The starting design is a 66-residue minibinder that lies edge to edge with a β-strand of its target, a TnsA endonuclease N-terminal domain-containing protein from Mycobacteriaceae.

Target: MAAPRLRSLPRNVTDVTRVLACVDGSVQNLQVSPDVGSVQLERTTPIREFFSWPGKRNYEGLYWSSTNRRHVDFESLLEREYLLAADNAPDIVAIAAQPLALLWPRDTRGNRDHVPDFFVRLANGDGRLVDVRSPKGAEKHAEQSTLTRKVCDEIGWDYEVFTGLPPEIAHNLRWLAGYRHDRSAPTTEVAESIEHCFAAPVSLRLGFDAASSCTGQSIELTTAHVLHLLWRRKLSADMTRPLSLSSEVWT

Starting binder: MKVIADVYRPKKNDPYYIVAVETPFGDSLKFKVPIEELDEFMEQLRKILKGVIPSDDFELEFRYRD

Predicted complex (target, then binder):
Amino acid sequence: MAAPRLRSLPRNVTDVTRVLACVDGSVQNLQVSPDVGSVQLERTTPIREFFSWPGKRNYEGLYWSSTNRRHVDFESLLEREYLLAADNAPDIVAIAAQPLALLWPRDTRGNRDHVPDFFVRLANGDGRLVDVRSPKGAEKHAEQSTLTRKVCDEIGWDYEVFTGLPPEIAHNLRWLAGYRHDRSAPTTEVAESIEHCFAAPVSLRLGFDAASSCTGQSIELTTAHVLHLLWRRKLSADMTRPLSLSSEVWT
Amino acid sequence: MKVIADVYRPKKNDPYYIVAVETPFGDSLKFKVPIEELDEFMEQLRKILKGVIPSDDFELEFRYRD
């Protein structure tokens, strides 16, 4: 049995930047232009599944996205932190990992081709390309980011370099993400009953008890439902401080 | 809570172990670990998982697979 091998990225022998993406099982190699903005990058297969490139990580993970309702690949904990933020963001409607490769023109300085970490589709139809980098990595790769931003400007995408969340927000989202799956979701009727219990700000402790009483559900099931609604932003709390049973929560 | 890390021995000609973790929260992790780094990786895996699992307290168990 031959070991599976990822192929190297194809060489760009032209004088213009190209976009390589796999959409609906078909690899496309397109010249950068505003027309690239019409490509449904939210429907891409990660380019890693077809090609290899320098900078390969030593592990991969699958994050189940409540936005996509399917798994999204990540290759670092910082990338997973971005996925937490994106999956919780109300304006993001689709998330794709390793959506494309940027193939720089043949004679470009710093000729290493680039695979951005994510593409996200916004509710208003806009696209955003995302690179995930530590603060040191953002400094080290500033030239690459400048080139990538220029490509995004030409196509009409936003471009983000993500360097992490404030620690308290990251901690809170990691906790709430444990309840993001549909198995933690209430029915519409139960959700409305729970939301009424938080019409005025109330501590999580008191809110869990009130919601359990109001719905007739166990405290365990009610806790999962309340935390799911916090994940979905149907309930609000101050995310800049660690969430606890004393945290106030409101609709 | 118990978290199981399955350690798959290298296939013929592969220079790495595969270590796979399924969480009860819908995530899975798969690591390609060079043969010479396995012991160090197993010592560090608990730290990696603290960034994924929402509980501060879990028991990590390794299971070897073919």

The binder's third strand makes backbone hydrogen bonds from S28, K30 and K32 to the target's L62, E60 and N58. Along it, binder L29 and F31 rest against target F74 and Y59, and binder D27 forms salt bridges with target R80 and R180. Nearby, binder F25, V52 and P54 meet the helical target residues G178, R80 and W175, respectively.

All structures and binding outcomes here are computational estimates, and none has been measured. Each variant edits the best binder so far, called the parent, and is compared with it.

## Variant 1

L29S/P54E gives a predicted loss of binding. In the parent, binder L29 and P54 lie against the target's aromatic F74 and W175. Both replacements are polar and probably cover those rings poorly, although the variant has no reliable placement in which to check.

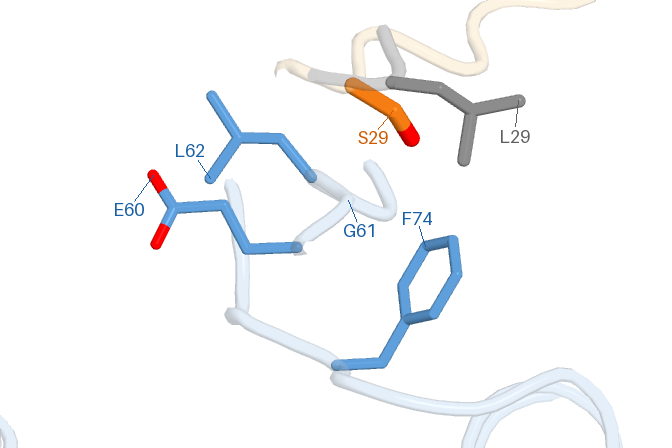
Binder edit L29S, overlaid on the parent's pose near target E60, G61, L62 and F74, with the old side chain gray, the new one orange and target residues blue. These views use one predicted model apiece and draw its polar contacts as dashes; the text counts only contacts that most of the models share.

## Variant 2

With S28I/K30Q/K50L/P54D, predicted binding is reduced, and the binder's position becomes uncertain. Glutamine cannot keep binder K30's salt bridge to target E60, and aspartate puts a charge where P54 met target W175. Either could matter, as could the other two edits.

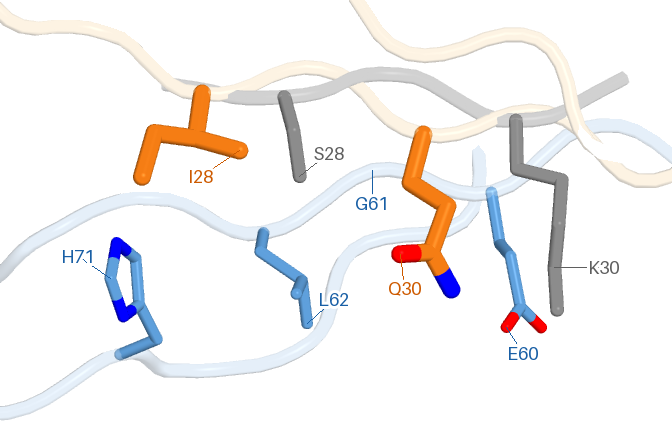
Binder edits K30Q and S28I, with target E60, G61, L62 and H71.

## Variant 3

F25D/L45S/K47P/K50A is predicted to diminish binding, and no dependable complex emerges. The binder gives up the F25 ring that lay on target G178. The other three positions have no consistent target contact, but they sit in the binder's helix, where proline and the loss of a leucine could disturb the fold.

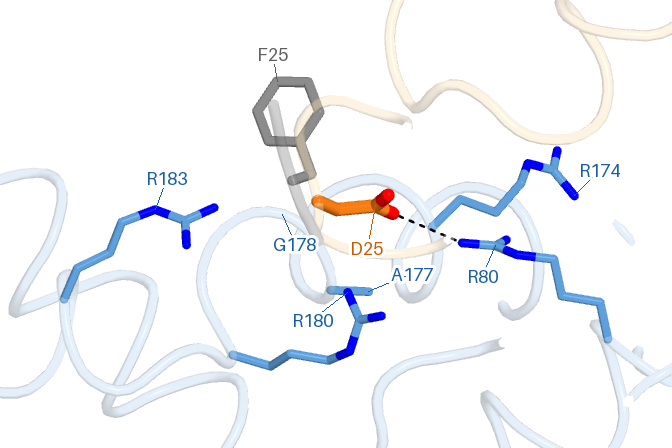
Binder edit F25D, with target R80, R174, A177, G178, R180 and R183.

## Variant 4

For D14S/F31E/K50E/I53D, the result is a predicted loss. Of these binder residues, only F31 has a steady partner, target Y59. A charged glutamate may be a poor neighbor for that ring, but with four edits and an unresolved pose, the cause stays open.

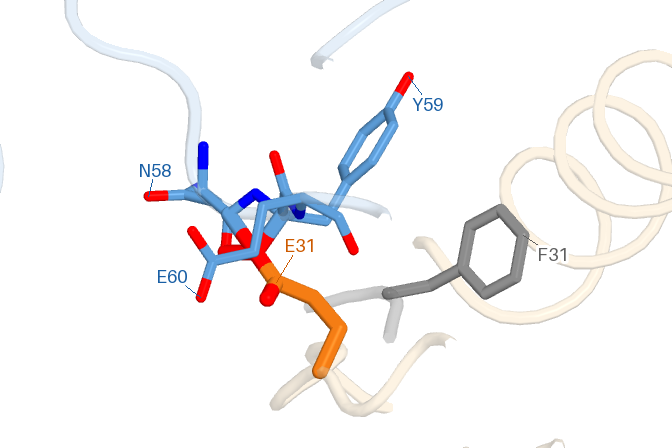
Binder edit F31E, with target N58, Y59 and E60.

## Variant 5

D27N/I48E reduces predicted binding and leaves the docking uncertain. Asparagine has roughly the shape of binder D27 but lacks the charge that pairs with target R80 and R180. Glutamate also adds a charge where binder I48 grazed the hydrophobic target L77. The starting design remains the parent.

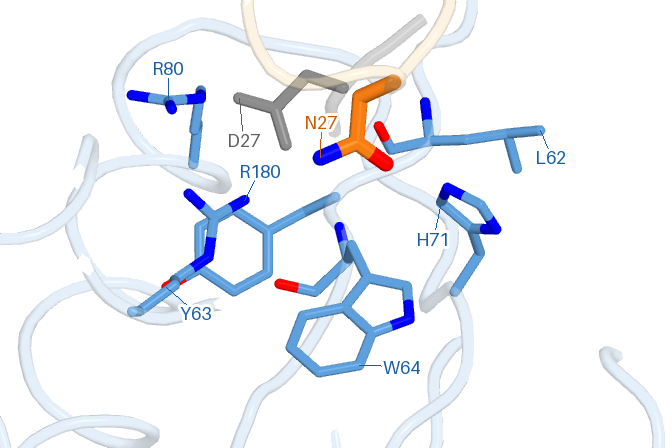
Binder edit D27N, overlaid on the parent's pose near target L62, Y63, W64, H71, R80 and R180.

## Variant 6

Q44E/E59D brings a predicted gain. Neither binder position, one in the helix and one in the fourth strand, touches the target consistently before or after, so direct contacts do not explain it.

Elsewhere, binder G26 gains a backbone hydrogen bond with target W64 and binder S28 settles against target L62, while binder D27 loses its contacts with target Y63 and W64. Both edits carry forward.

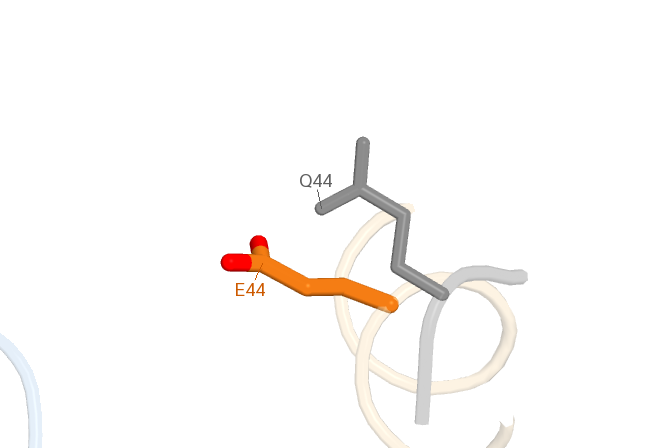
Binder edit Q44E, with no target residue close enough to draw.

## Variant 7

Predicted binding falls sharply with D27M/K32S, and the model cannot place the binder with confidence. Binder K32 has no steady contact in this parent, whereas D27 forms a salt bridge with target R80. Losing that charge pair to methionine is the likelier cause, though it is not tested alone.

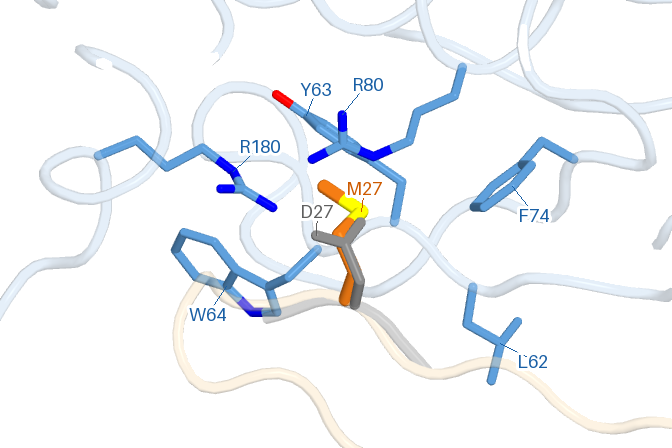
Binder edit D27M, overlaid on the parent's pose near target L62, Y63, W64, F74, R80 and R180.

## Variant 8

K11V/G51M/V52K/I53D produces a large predicted loss. At the end of the binder's helix, G51 skims target L77, R80 and R174, V52 leans on target R80, and the I53 backbone bonds to target R174. Methionine may crowd this spot, and lysine would put a positive charge beside arginine. The pose is too uncertain to confirm either idea.

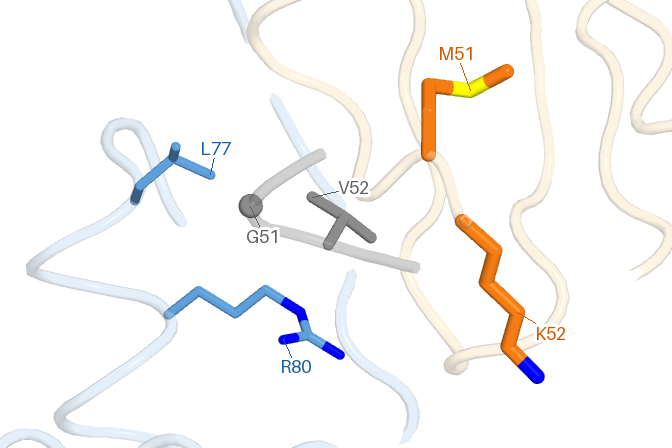
Binder edits V52K and G51M, overlaid on the parent's pose near target L77 and R80.

## Variant 9

F25D/F31M/K32S/K50A is predicted to boost binding substantially. Binder F25 lay against target G178 and made a backbone hydrogen bond to target R180. Its replacement, D25, forms a salt bridge with R180 and a backbone hydrogen bond to target H181, plausibly a better match for this basic patch.

Binder M31 keeps the contact with target Y59, S32 restores backbone pairing with target N58, and A50 makes a backbone hydrogen bond to target R174, which K50 only brushed. Binder P15 and Y16 also come to rest on target W53, while a few contacts, including the backbone bond to target W64, disappear.

All four edits enter the parent, and none can take sole credit. F25D, K32S and K50A each appeared in an earlier predicted loss, a reminder that one poor combination says little about its members.

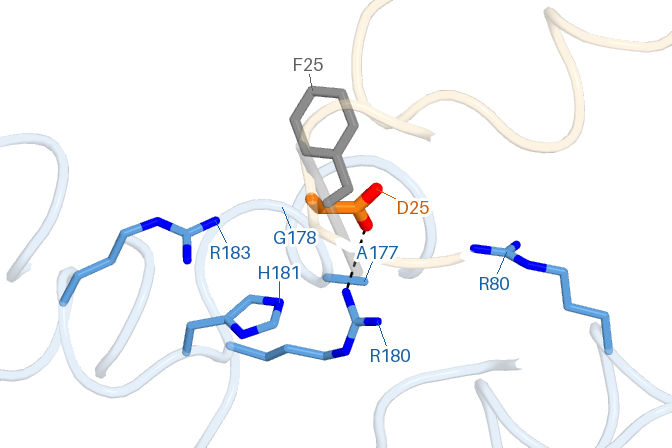
Binder edit F25D, with target R80, A177, G178, R180, H181 and R183.

## Variant 10

D25F/S32K greatly reduces predicted binding, with no trustworthy pose remaining. These reversions remove the binder's D25 salt bridge to target R180 and return a long lysine beside target N58. Since binder M31 and A50 are still present, they cannot sustain the previous gain alone: D25, S32 or both appear necessary.

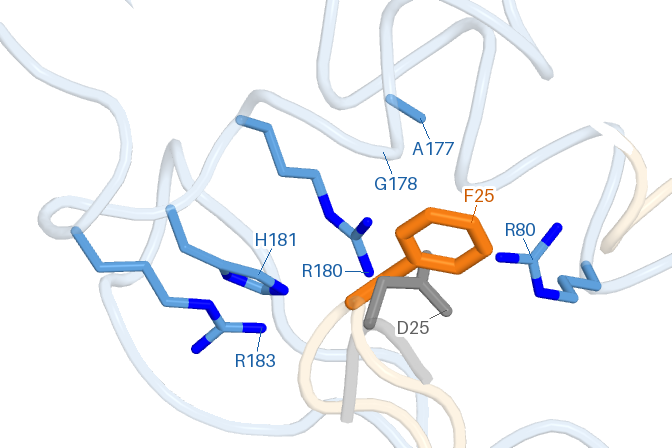
Binder edit D25F, with target R80, A177, G178, R180, H181 and R183.

## Variant 11

Predicted binding is improved by V7I/S28Y. Binder position 28 keeps its backbone pairing with target L62, but trades serine's extra hydrogen bond for a ring that lies across target L62 and H71. That added coverage is the likely benefit, as binder position 7 has no steady target contact in either form.

The salt bridge between binder K30 and target E60 disappears, so it seems dispensable here. This variant becomes the parent.

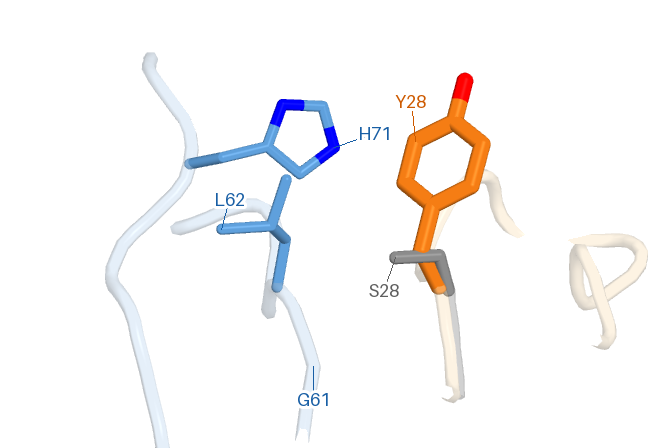
Binder edit S28Y, with target G61, L62 and H71.

## Variant 12

D25L/S32T leads to a large predicted loss. Binder L25 nestles against target G178 and H181 and keeps the backbone bond to H181, but the salt bridge to target R180 is gone. Binder T32 retains its pairing with target N58 and adds contacts, including a hydrogen bond to target W53.

Extra contacts evidently do not guarantee a better prediction. The missing charge is a plausible cause, though threonine may also contribute.

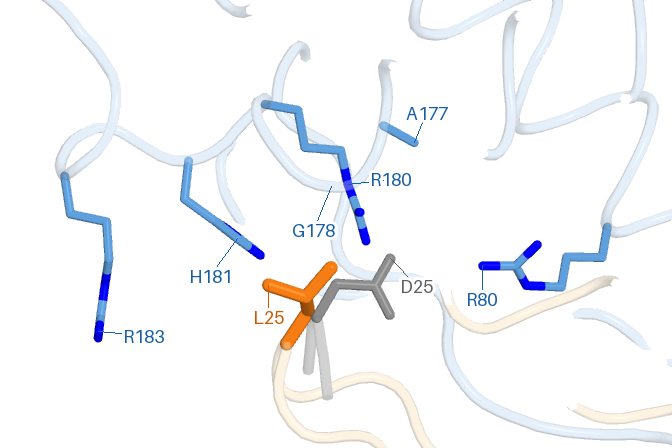
Binder edit D25L, with target R80, A177, G178, R180, H181 and R183.

## Variant 13

P15D/S32T/F41I/E44M is predicted to weaken binding severely, and the binder finds no settled position. In the parent, binder P15 rests on target W53, F41 lies against target R57 and Y59, and E44 now forms a salt bridge with R57. The edits add a charge at the first site, shrink the second and neutralize the third, while also changing S32 beside target N58. Their effects cannot be separated.

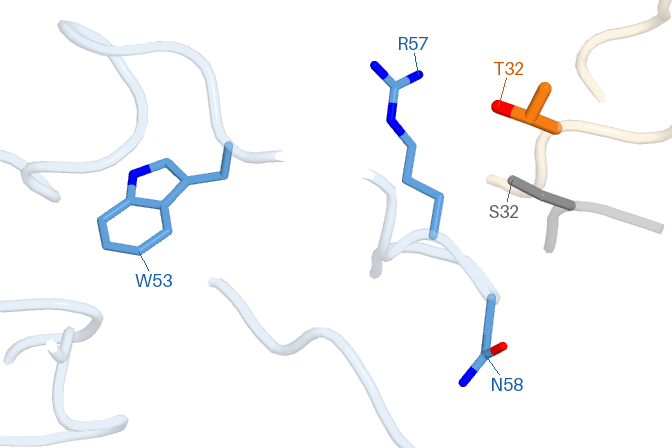
Binder edit S32T, with target W53, R57 and N58.

## Variant 14

With P24Y/Y28E/K30R/E40A, predicted binding drops steeply. Binder E28 still touches target L62 but loses the tyrosine's contact with target H71, and binder A40 cannot keep the salt bridge to target R57. Those losses offer a reasonable explanation, since binder position 30 keeps its backbone pairing with target E60 and position 24 still only skims target R183.

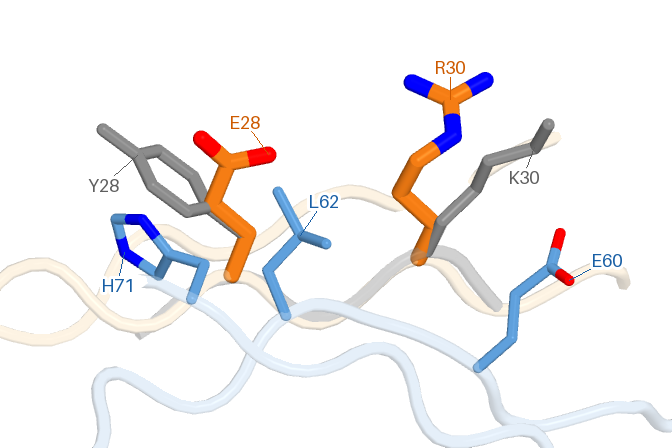
Binder edits Y28E and K30R, with target E60, L62 and H71.

## Variant 15

A large predicted loss follows Y16F/I53Q. Without its hydroxyl, binder residue 16 still meets target W53 and also reaches target F51. Binder Q53, like the isoleucine before it, only grazes target R174. Elsewhere, binder F41 loses contact with target Y59 and binder V52 gains a backbone bond to target R80. These modest shifts do not explain the size of the drop.

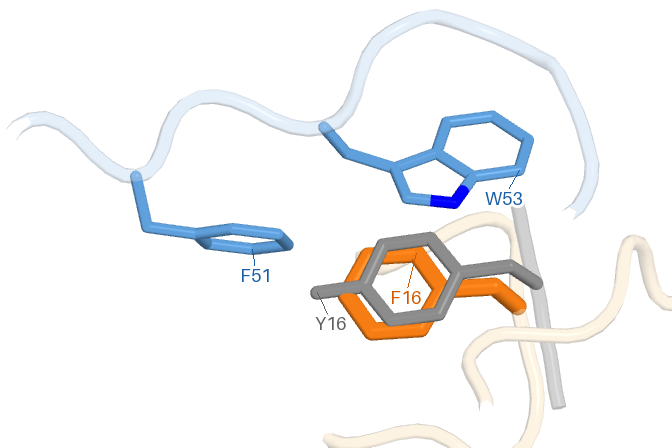
Binder edit Y16F, with target F51 and W53.

## Variant 16

L29I/K30Q is predicted to diminish binding. Binder Q30 preserves the backbone pairing with target E60, but I29 makes only glancing contact with target F74, where leucine sat snugly. Neighboring binder Y28 also loses its side-chain contacts with target L62 and H71. Isoleucine branches closer to the backbone, so shape may matter here as well as hydrophobicity.

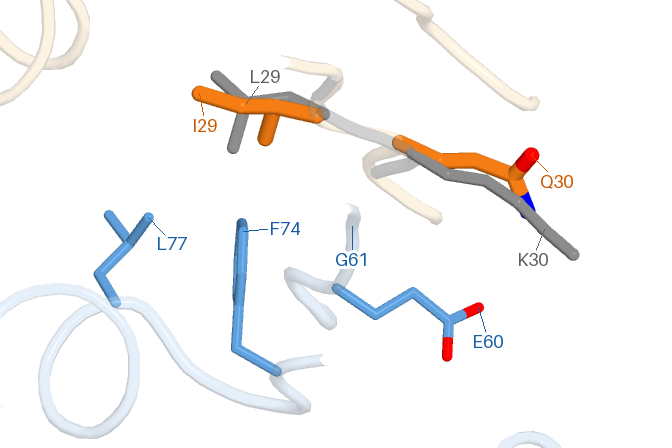
Binder edits K30Q and L29I, with target E60, G61, F74 and L77.

## Variant 17

D27N/E44Y causes a major predicted loss and leaves no credible docked arrangement. Two binder acids go at once: D27, which pairs with target R80 and R180, and E44, which pairs with target R57. Neutral side chains can still form hydrogen bonds, but probably cannot replace that charge attraction.

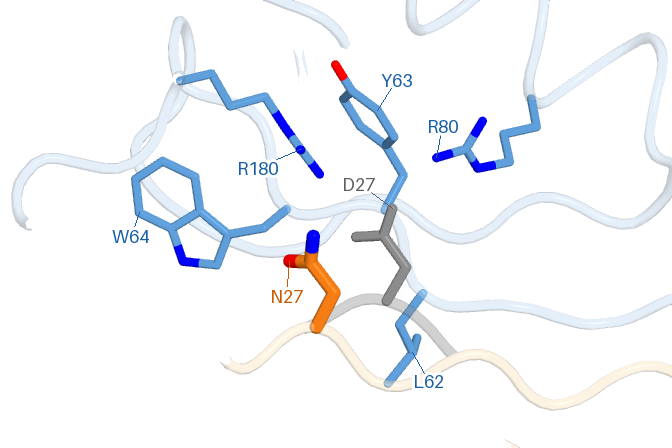
Binder edit D27N, with target L62, Y63, W64, R80 and R180.

## What the predictions favor

The best design is variant 11, which carries V7I/F25D/S28Y/F31M/K32S/Q44E/K50A/E59D. Its interface is confidently modelled, and its predicted binding is far better than the starting design's.

Final binder: MKVIADIYRPKKNDPYYIVAVETPDGDYLKMSVPIEELDEFMEELRKILAGVIPSDDFDLEFRYRD

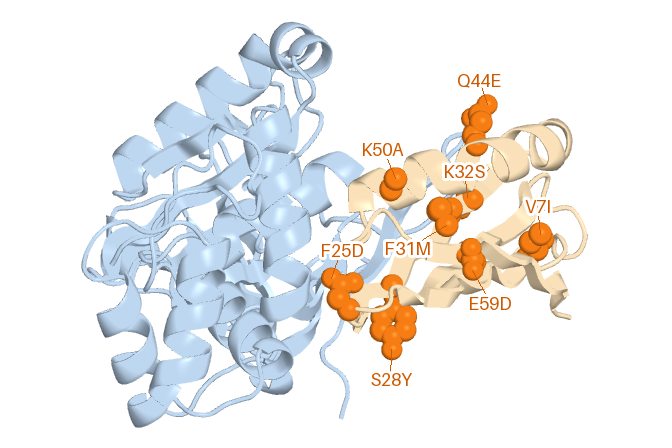
The final complex, with the target pale blue, the binder pale orange and side chains that differ from the start as orange spheres.

The predictions favor a binder strand whose backbone pairs with target L62, E60 and N58 through positions 28, 30 and 32. Its preferred side chains are a tyrosine at 28 over target L62 and H71, a leucine at 29 against target F74, a nonpolar methionine at 31 against target Y59, and a small serine at 32.

Acids flank that strand. Binder D25 and D27 pair with target R180, D27 also reaches target R80, and binder E37, E40 and E44 surround target R57. Nonpolar contacts complete the site, with binder P15, Y16 and P34 at target W53, and binder F41 and I48 at target Y59.

Because the edits came in groups, these preferences are inferences. They argue against neutralizing the binder's interface acids, putting charges on its nonpolar contacts, or crowding G51 and V52 at the end of its helix. Even conservative swaps such as L29I, S32T and Y16F deserve caution, since each appears only in variants with reduced predicted binding.